The target is a phage tail protein from Rhodobacterales, possibly just one domain of it.

Target sequence: MPYATFTPPVAPSPGTTITPLVALNETTFGDGYAQASPRGINALRRKVSLSWDALTFEQAKAIEGFFIAQAGYKPFMWTVRGDSAPTKWVCRTWSRTDAAPAGVRATFDEWFGNAG

Starting minibinder: SRNDREFAAYMRKQIAWAKKQRLSKRLRRLLRNWKLKLRLFERAMRAGDKRLIAKYKDELEDAYYAFMDRYVAVLKARAAAGEDGGGGADDDD

Predicted complex (target, then binder):
């Protein structure tokens, strides 16, 4: 089954925290060499904190509606800023601000299998 | 393969959680299949068989979603209607 693609109607606002990519785990010569080299660090999944600050009510509801549909456990495809291709993410927590303008905040956890 | 090992560990934790839940007969069948796919995935990893690793990773994910989709649906039905039991044993969904 293909994963849903997250295509928000508005890009995340500036000031959204995006954790940089870390080096993927590779076969290395000995643990000591791996510890002395960034390439030896185990592959780590990223966590991203996102915000949308200037949304219409309908845009905020659309973004929240996608997260509700994924129900907190279904991964989806999304391209974090700086990546050349989409990777898989899960949104376990979000909130919607009922204000004018409306807002949404969310945390995405990267899902498994992105390197393979 | 560390990504794959993390995935297997995650699935093992999720299965342990699922075994503690109140499960219908259908959910127990889905859980058995989910456990089977995890074992096949782990066997493929031990064998170093990249084709089977990819195959069983996909099947393991599908088994996980099949269980979770049904489980969430059952919980929603219980909340909306209270726990009225249904026509069979505790297996109605």
């Amino acid at each position: 089954m293909p994963y849903a693609t997250f295509t928000p109607p508005v890009a995340p606002s500036p000031g959204t925290t995006i954790t940089p990519l870390v080096a993927l785990n590779e076969t290395t010569f000995g643990d000591g060499y791996a510890q002395a080299s960034p390439r030896g660090i185990n592959a780590l999944r990223r966590k991203v904190s996102l915000s949308w600050d200037a949304l219409t009510f309908e845009q905020a509801k659309a973004i929240e509606g996608f997260f509700i549909a994924q129900a907190g456990y279904k991964p989806f495809m999304w391209t974090v800023r700086g990546d050349s291709a989409p990777t898989k993410w899960v949104c376990r927590t979000w909130s919607r601000t009922d204000a004018a303008p409306a807002g949404v905040r969310a945390t995405f956890d990267e899902w498994f299998g992105n390197a393979g | 393969s560390r990504n794959d090992r993390e995935f297997a560990a995650y699935m093992r934790k999720q299965i342990a959680w699922a075994k503690k839940q109140r499960l219908s007969k259908r959910l127990r069948r889905l859980l058995r299949n989910w456990k089977l796919k995890l074992r096949l995935f782990e066997r493929a990893m031990r064998a170093g068989d990249k084709r089977l690793i990819a195959k069983y990773k996909d099947e393991l994910e599908d088994a996980y979603y099949a269980f979770m989709d049904r489980y969430v649906a059952v919980l929603k039905a219980r909340a909306a209607a209270g726990e009225d039991g249904g026509g069979g044993a505790d297996d109605d969904d």

All structures and binding changes here came from a computer model judging predicted interfaces, and none was measured.

The first variant, R2N, was predicted to be harmless, with no real gain over the starting design. In the binder's first helix, R2 had only grazed the target's G40 and N42, while the shorter, neutral asparagine rested against the target's A43. The arginine seemed dispensable, but the new contact brought no advantage, so the start remained the running best.

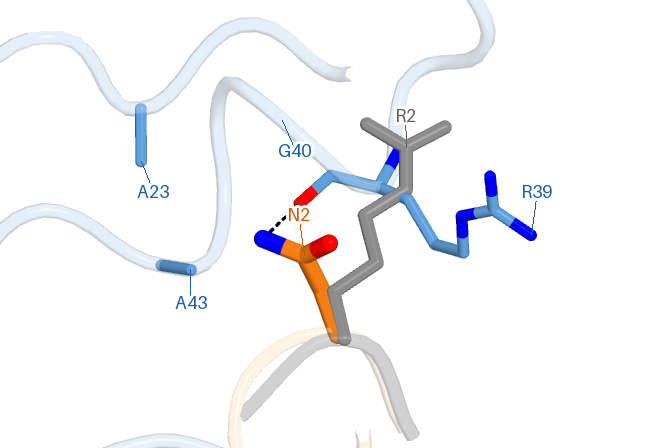
R2N near target residues A23, R39, G40 and A43, with the old side chain in gray, the new one in orange and the target in blue. Each close-up shows one of several predicted models, with close polar atoms joined by dashes; the text counts only contacts that most of the models share.

R2T left the modelled interaction about where it was. Threonine also settled against the target's A43, so a second small polar residue made the same contact to equally little effect. It was not kept.

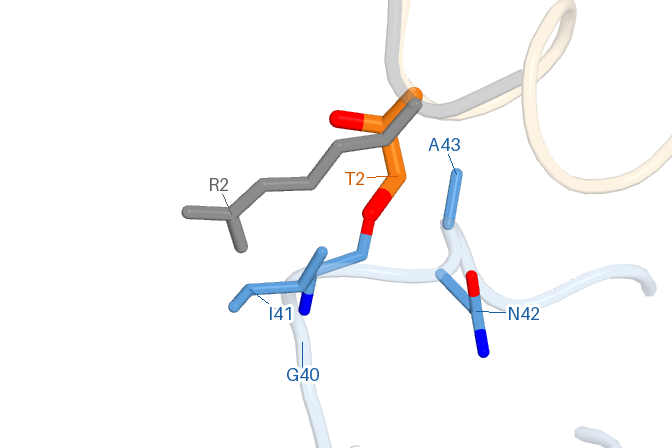
R2T near target residues G40, I41, N42 and A43.

With R2L and K57A together, the modelled interaction got stronger. Leucine lay against the target's A43, and in the third helix, alanine gave up the lysine's faint contact with the target's G113. Elsewhere, the binder's Y10 gained packing against the target's R92, and its E61 against the target's Y3 and W111, although its F7 slipped off W111.

Leucine may suit a small nonpolar partner like A43, but asparagine and threonine had reached that residue without benefit. Removing K57 could also have let the helices settle differently. Neither change was tested alone, so the credit stayed with the pair, which became the running best.

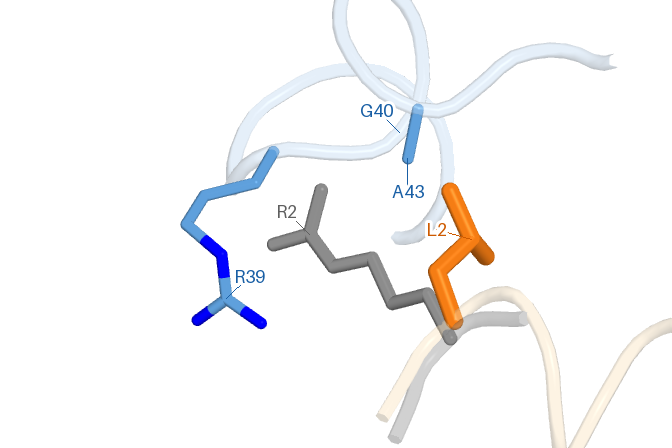
R2L near target residues R39, G40 and A43.

Y64A was predicted to be very harmful. The tyrosine, in the binder's third helix, had made only light contact with the target's Y73 and W111, yet with alanine there the model could not place the binder reliably. The ring may have filled space between those aromatics or braced the binder's own helices. A sparse contact did not make it expendable, and Y64 stayed.

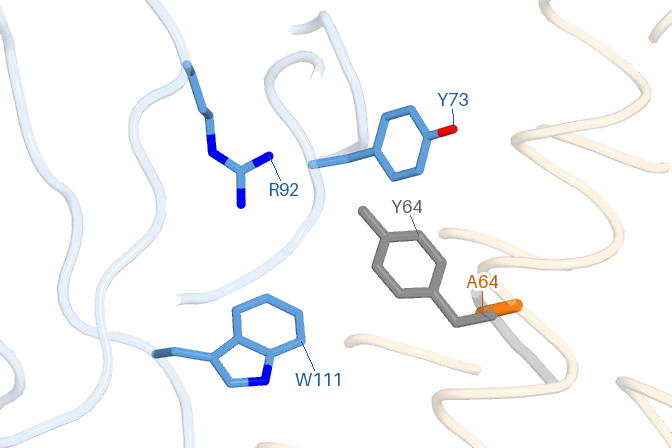
Y64A with target residues Y73, R92 and W111.

Combining N3H and E6A made the modelled interaction weaker. In the running best, the binder's N3 had brushed the target's A43, R45 and F112. Histidine lay against A43 and hydrogen bonded to the target backbone at N42 and A43. Alanine at position 6 still touched F112 but could not form the glutamate's salt bridge to the target's R45. That lost charge pair was a plausible cause, though the histidine's share could not be separated. Both changes were dropped.

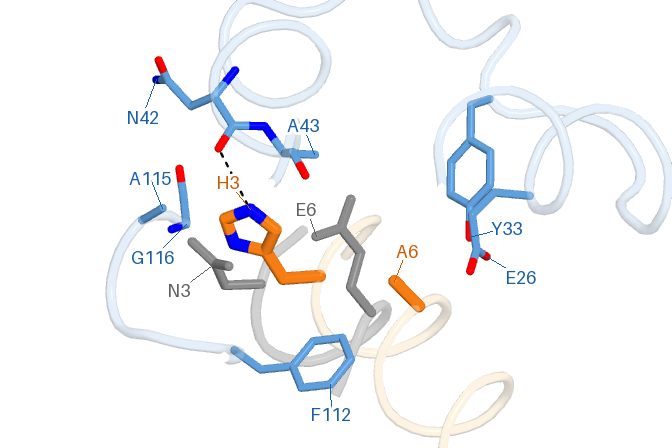
N3H and E6A with target residues including N42, A43 and F112.

Y64F came out as harmless in the prediction. Phenylalanine sat against the target's Y73, and the binder shifted its pose. Set beside the alanine result, this suggested that the bulky ring mattered at position 64 and the hydroxyl much less. With nothing gained, the running best kept its tyrosine.

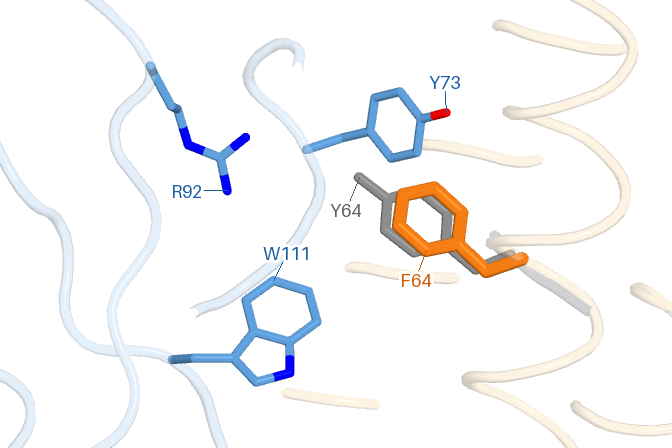
Y64F with target residues Y73, R92 and W111.

The modelled interaction weakened with S1Y. Neither serine nor tyrosine at the binder's N-terminus held a lasting contact with the target, so the contacts did not explain the loss. Serine was retained.

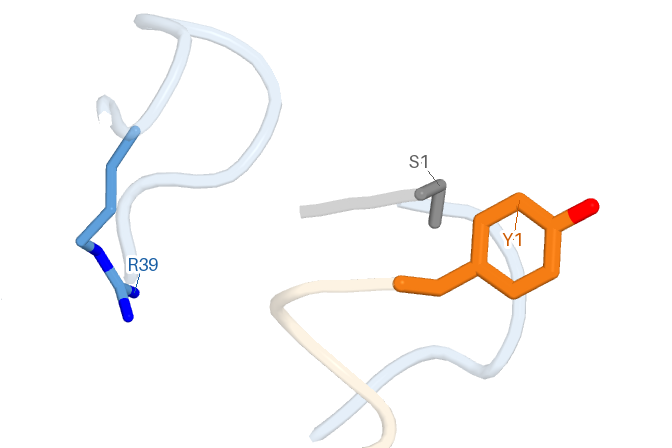
S1Y near target residue R39.

For D69I, the prediction was severe harm. In the binder's third helix, D69 had hydrogen bonded to the target's Y73, including through the backbone, and formed a salt bridge with the target's K74. Isoleucine has neither a charge nor a side-chain hydrogen-bonding group, and the variant had no dependable bound arrangement. This pointed to the aspartate as a polar anchor, and the change was discarded.

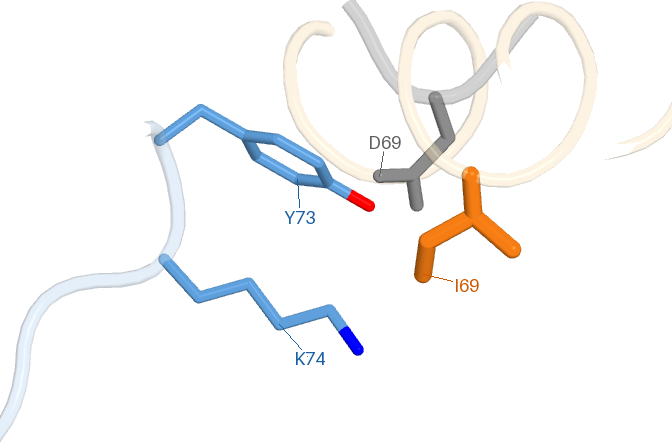
D69I with target residues Y73 and K74.

E6L was predicted to be harmful. Leucine preserved the contact with the target's F112 but lost the salt bridge to R45. The binder's N3 and Y65 picked up packing against the target's G113 and K74, respectively, while Y10 lost its packing on the target's R92, and E61 on W111. This time position 6 had changed alone, which strengthened the case that its negative charge mattered. E6 stayed.

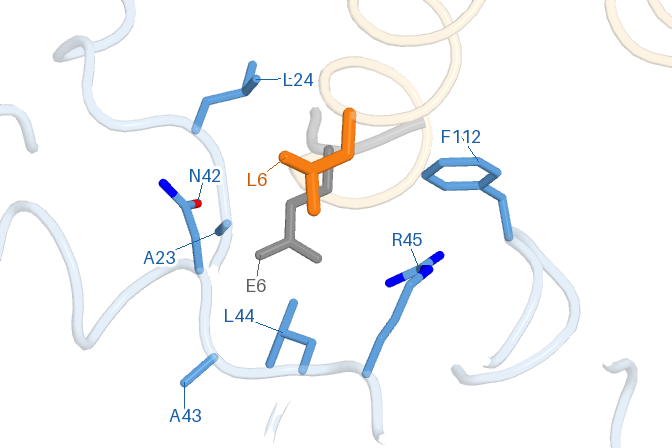
E6L with target residues including A43, R45 and F112.

D62V made no appreciable difference to the modelled interaction. The pose moved, but valine only skimmed the target's M1, just as aspartate had. Unlike E6 and D69, this third-helix acid had no salt bridge with the target to lose, which may be why it could be replaced. The running best was unchanged.

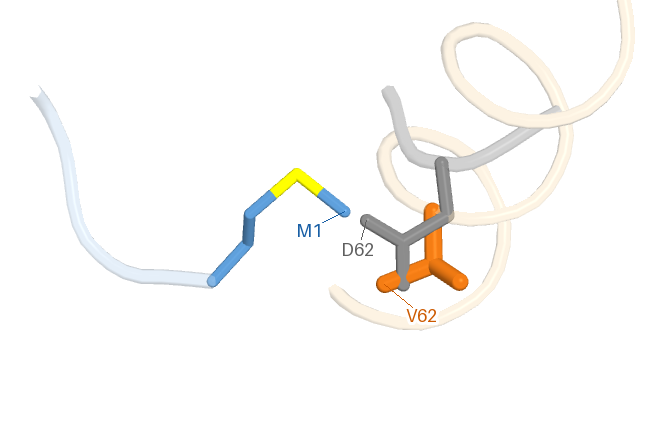
D62V beside target residue M1.

D69S gave a weaker modelled interaction and was not kept. Serine was left with a glancing contact to the target's Y73, without the hydrogen bonds or the salt bridge to K74. It did less damage than isoleucine, perhaps because a small polar group is easier to accommodate here, but polarity alone did not replace the carboxylate.

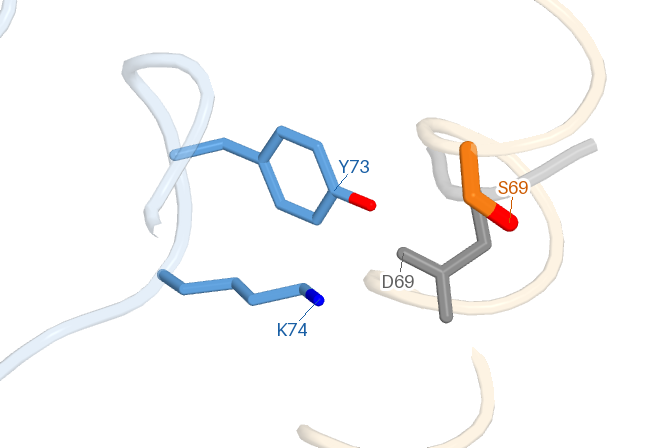
D69S with target residues Y73 and K74.

L75K was predicted to be helpful. Neither residue at this position in the binder's third helix made a sustained contact with the target. The pose shifted, however, and the binder's E6 gained a contact with the target's V22. Lysine generally tolerates solvent better than leucine and may have altered how the helices sat, but no direct contact accounted for the gain. The change joined R2L and K57A in the running best.

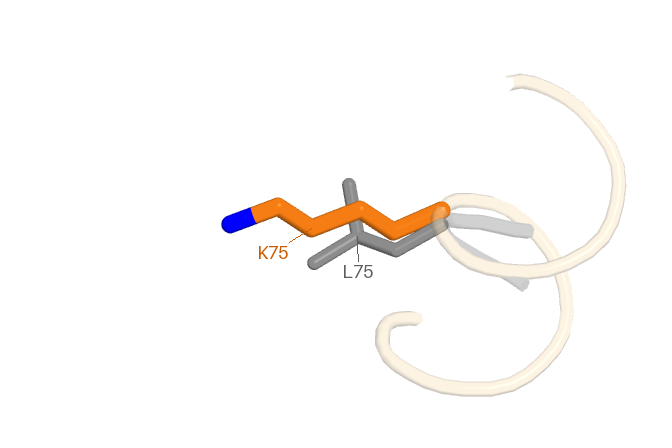
L75K, with no target residue close enough to be drawn.

Y65I strengthened the modelled interaction. In the running best, this third-helix tyrosine had rested on the target's Y73 and P75. Isoleucine kept Y73 and traded P75 for the target's M1 and K74. Next door, the binder's Y64 now packed against Y73, while E6 lost its contact with V22. A compact, branched hydrophobic residue may have fitted this spot better and let the neighboring ring move in. The variant became the running best.

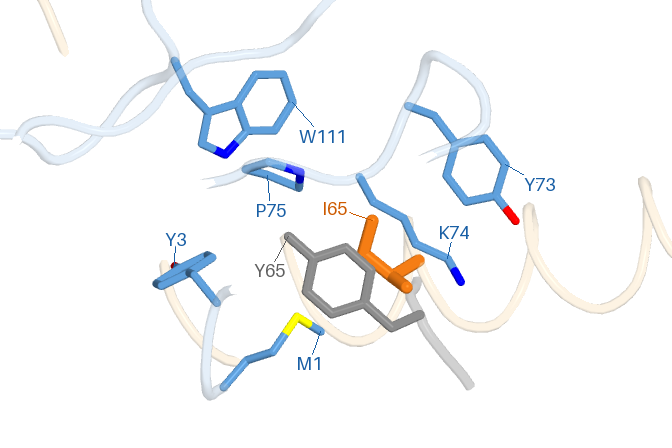
Y65I with target residues M1, Y3, Y73, K74, P75 and W111.

F7I with M11A made the modelled interaction much weaker. In the first helix, isoleucine still touched the target's F112 as phenylalanine had, but alanine lost the methionine's contact with the target's W111. The binder's Y10 and Y64 also lost their packing against the target's R92 and Y73, respectively, although Y64 gained a hydrogen bond to the Y73 backbone. Shrinking both side chains probably left the target's aromatic pair poorly covered. The loss could not be assigned to either change, and neither was kept.

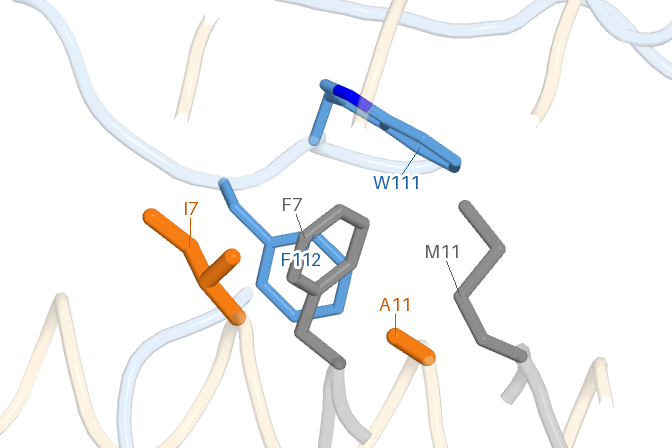
F7I and M11A with target residues W111 and F112.

The pair A9L and D69Y was predicted to be highly harmful, and the model found no convincing placement for the binder. A9, in the first helix, had had no stable target contact, whereas D69 had held the hydrogen bond to the target's Y73 and the salt bridge to K74. The earlier replacements of D69 made it the likelier source of trouble, but a contribution from A9L could not be excluded. Both were dropped.

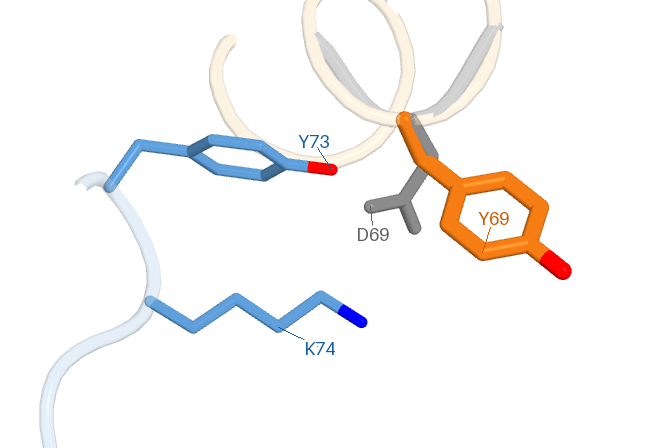
D69Y with target residues Y73 and K74, with the variant overlaid on the earlier design's pose.

E6M weakened the modelled interaction. Methionine was long enough to lie against the target's R45 as well as F112, but it could not form the salt bridge, and the binder's Y10 lost its packing on the target's R92. As with leucine, nonpolar contact apparently did not make up for the missing charge, so glutamate stayed.

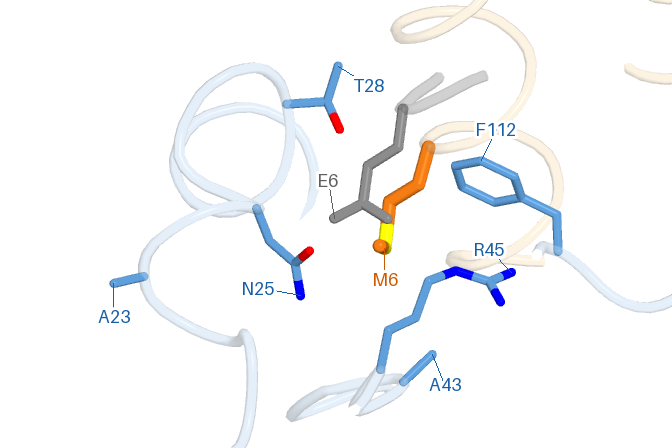
E6M with target residues including A43, R45 and F112.

The best design overall carried R2L, K57A, Y65I and L75K. Its predicted binding was much stronger than that of the start, and the model was confident in its interface.

Final sequence: SLNDREFAAYMRKQIAWAKKQRLSKRLRRLLRNWKLKLRLFERAMRAGDKRLIAKYADELEDAYIAFMDRYVAVKKARAAAGEDGGGGADDDD

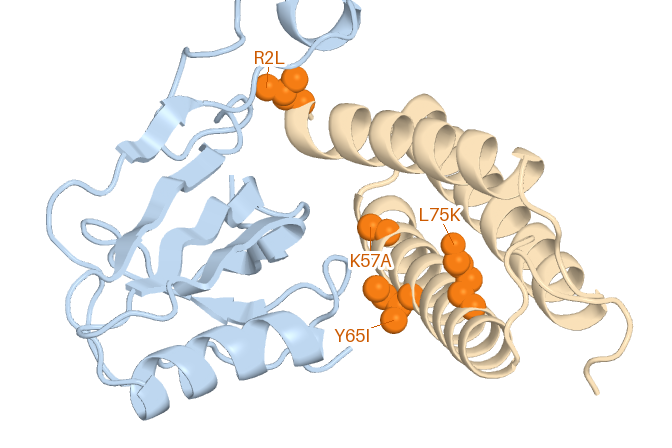
The whole final complex, with the target in pale blue, the binder in pale orange and the side chains that differ from the start as orange spheres.

Against this target, the predictions favored acidic anchors on both contacting helices: binder E6 opposite the target's R45, and binder D69 opposite Y73 and K74. Every variant that replaced either one fared worse.

They also favored good coverage of the target's aromatics. In the final model, the binder's F7, Y10 and M11 covered W111 and F112, with Y10 also hydrogen bonding to the target's R92. Binder E61 hydrogen bonded to the target's Y3 and W111, and binder Y64, I65, M68 and V72 gathered around Y73. Position 64 did well with either aromatic ring tried, and position 65 preferred isoleucine to tyrosine. The roles of Y10, E61, M68 and V72 rested on contacts alone, since they were never changed.

Binder positions 2 and 62 were more forgiving. Leucine at 2 was favored in combination with alanine at 57, as was lysine at 75, away from the interface. The predictions argued against removing either anchoring charge, cutting Y64 down to alanine, shrinking F7 and M11 together, or putting tyrosine at the N-terminus.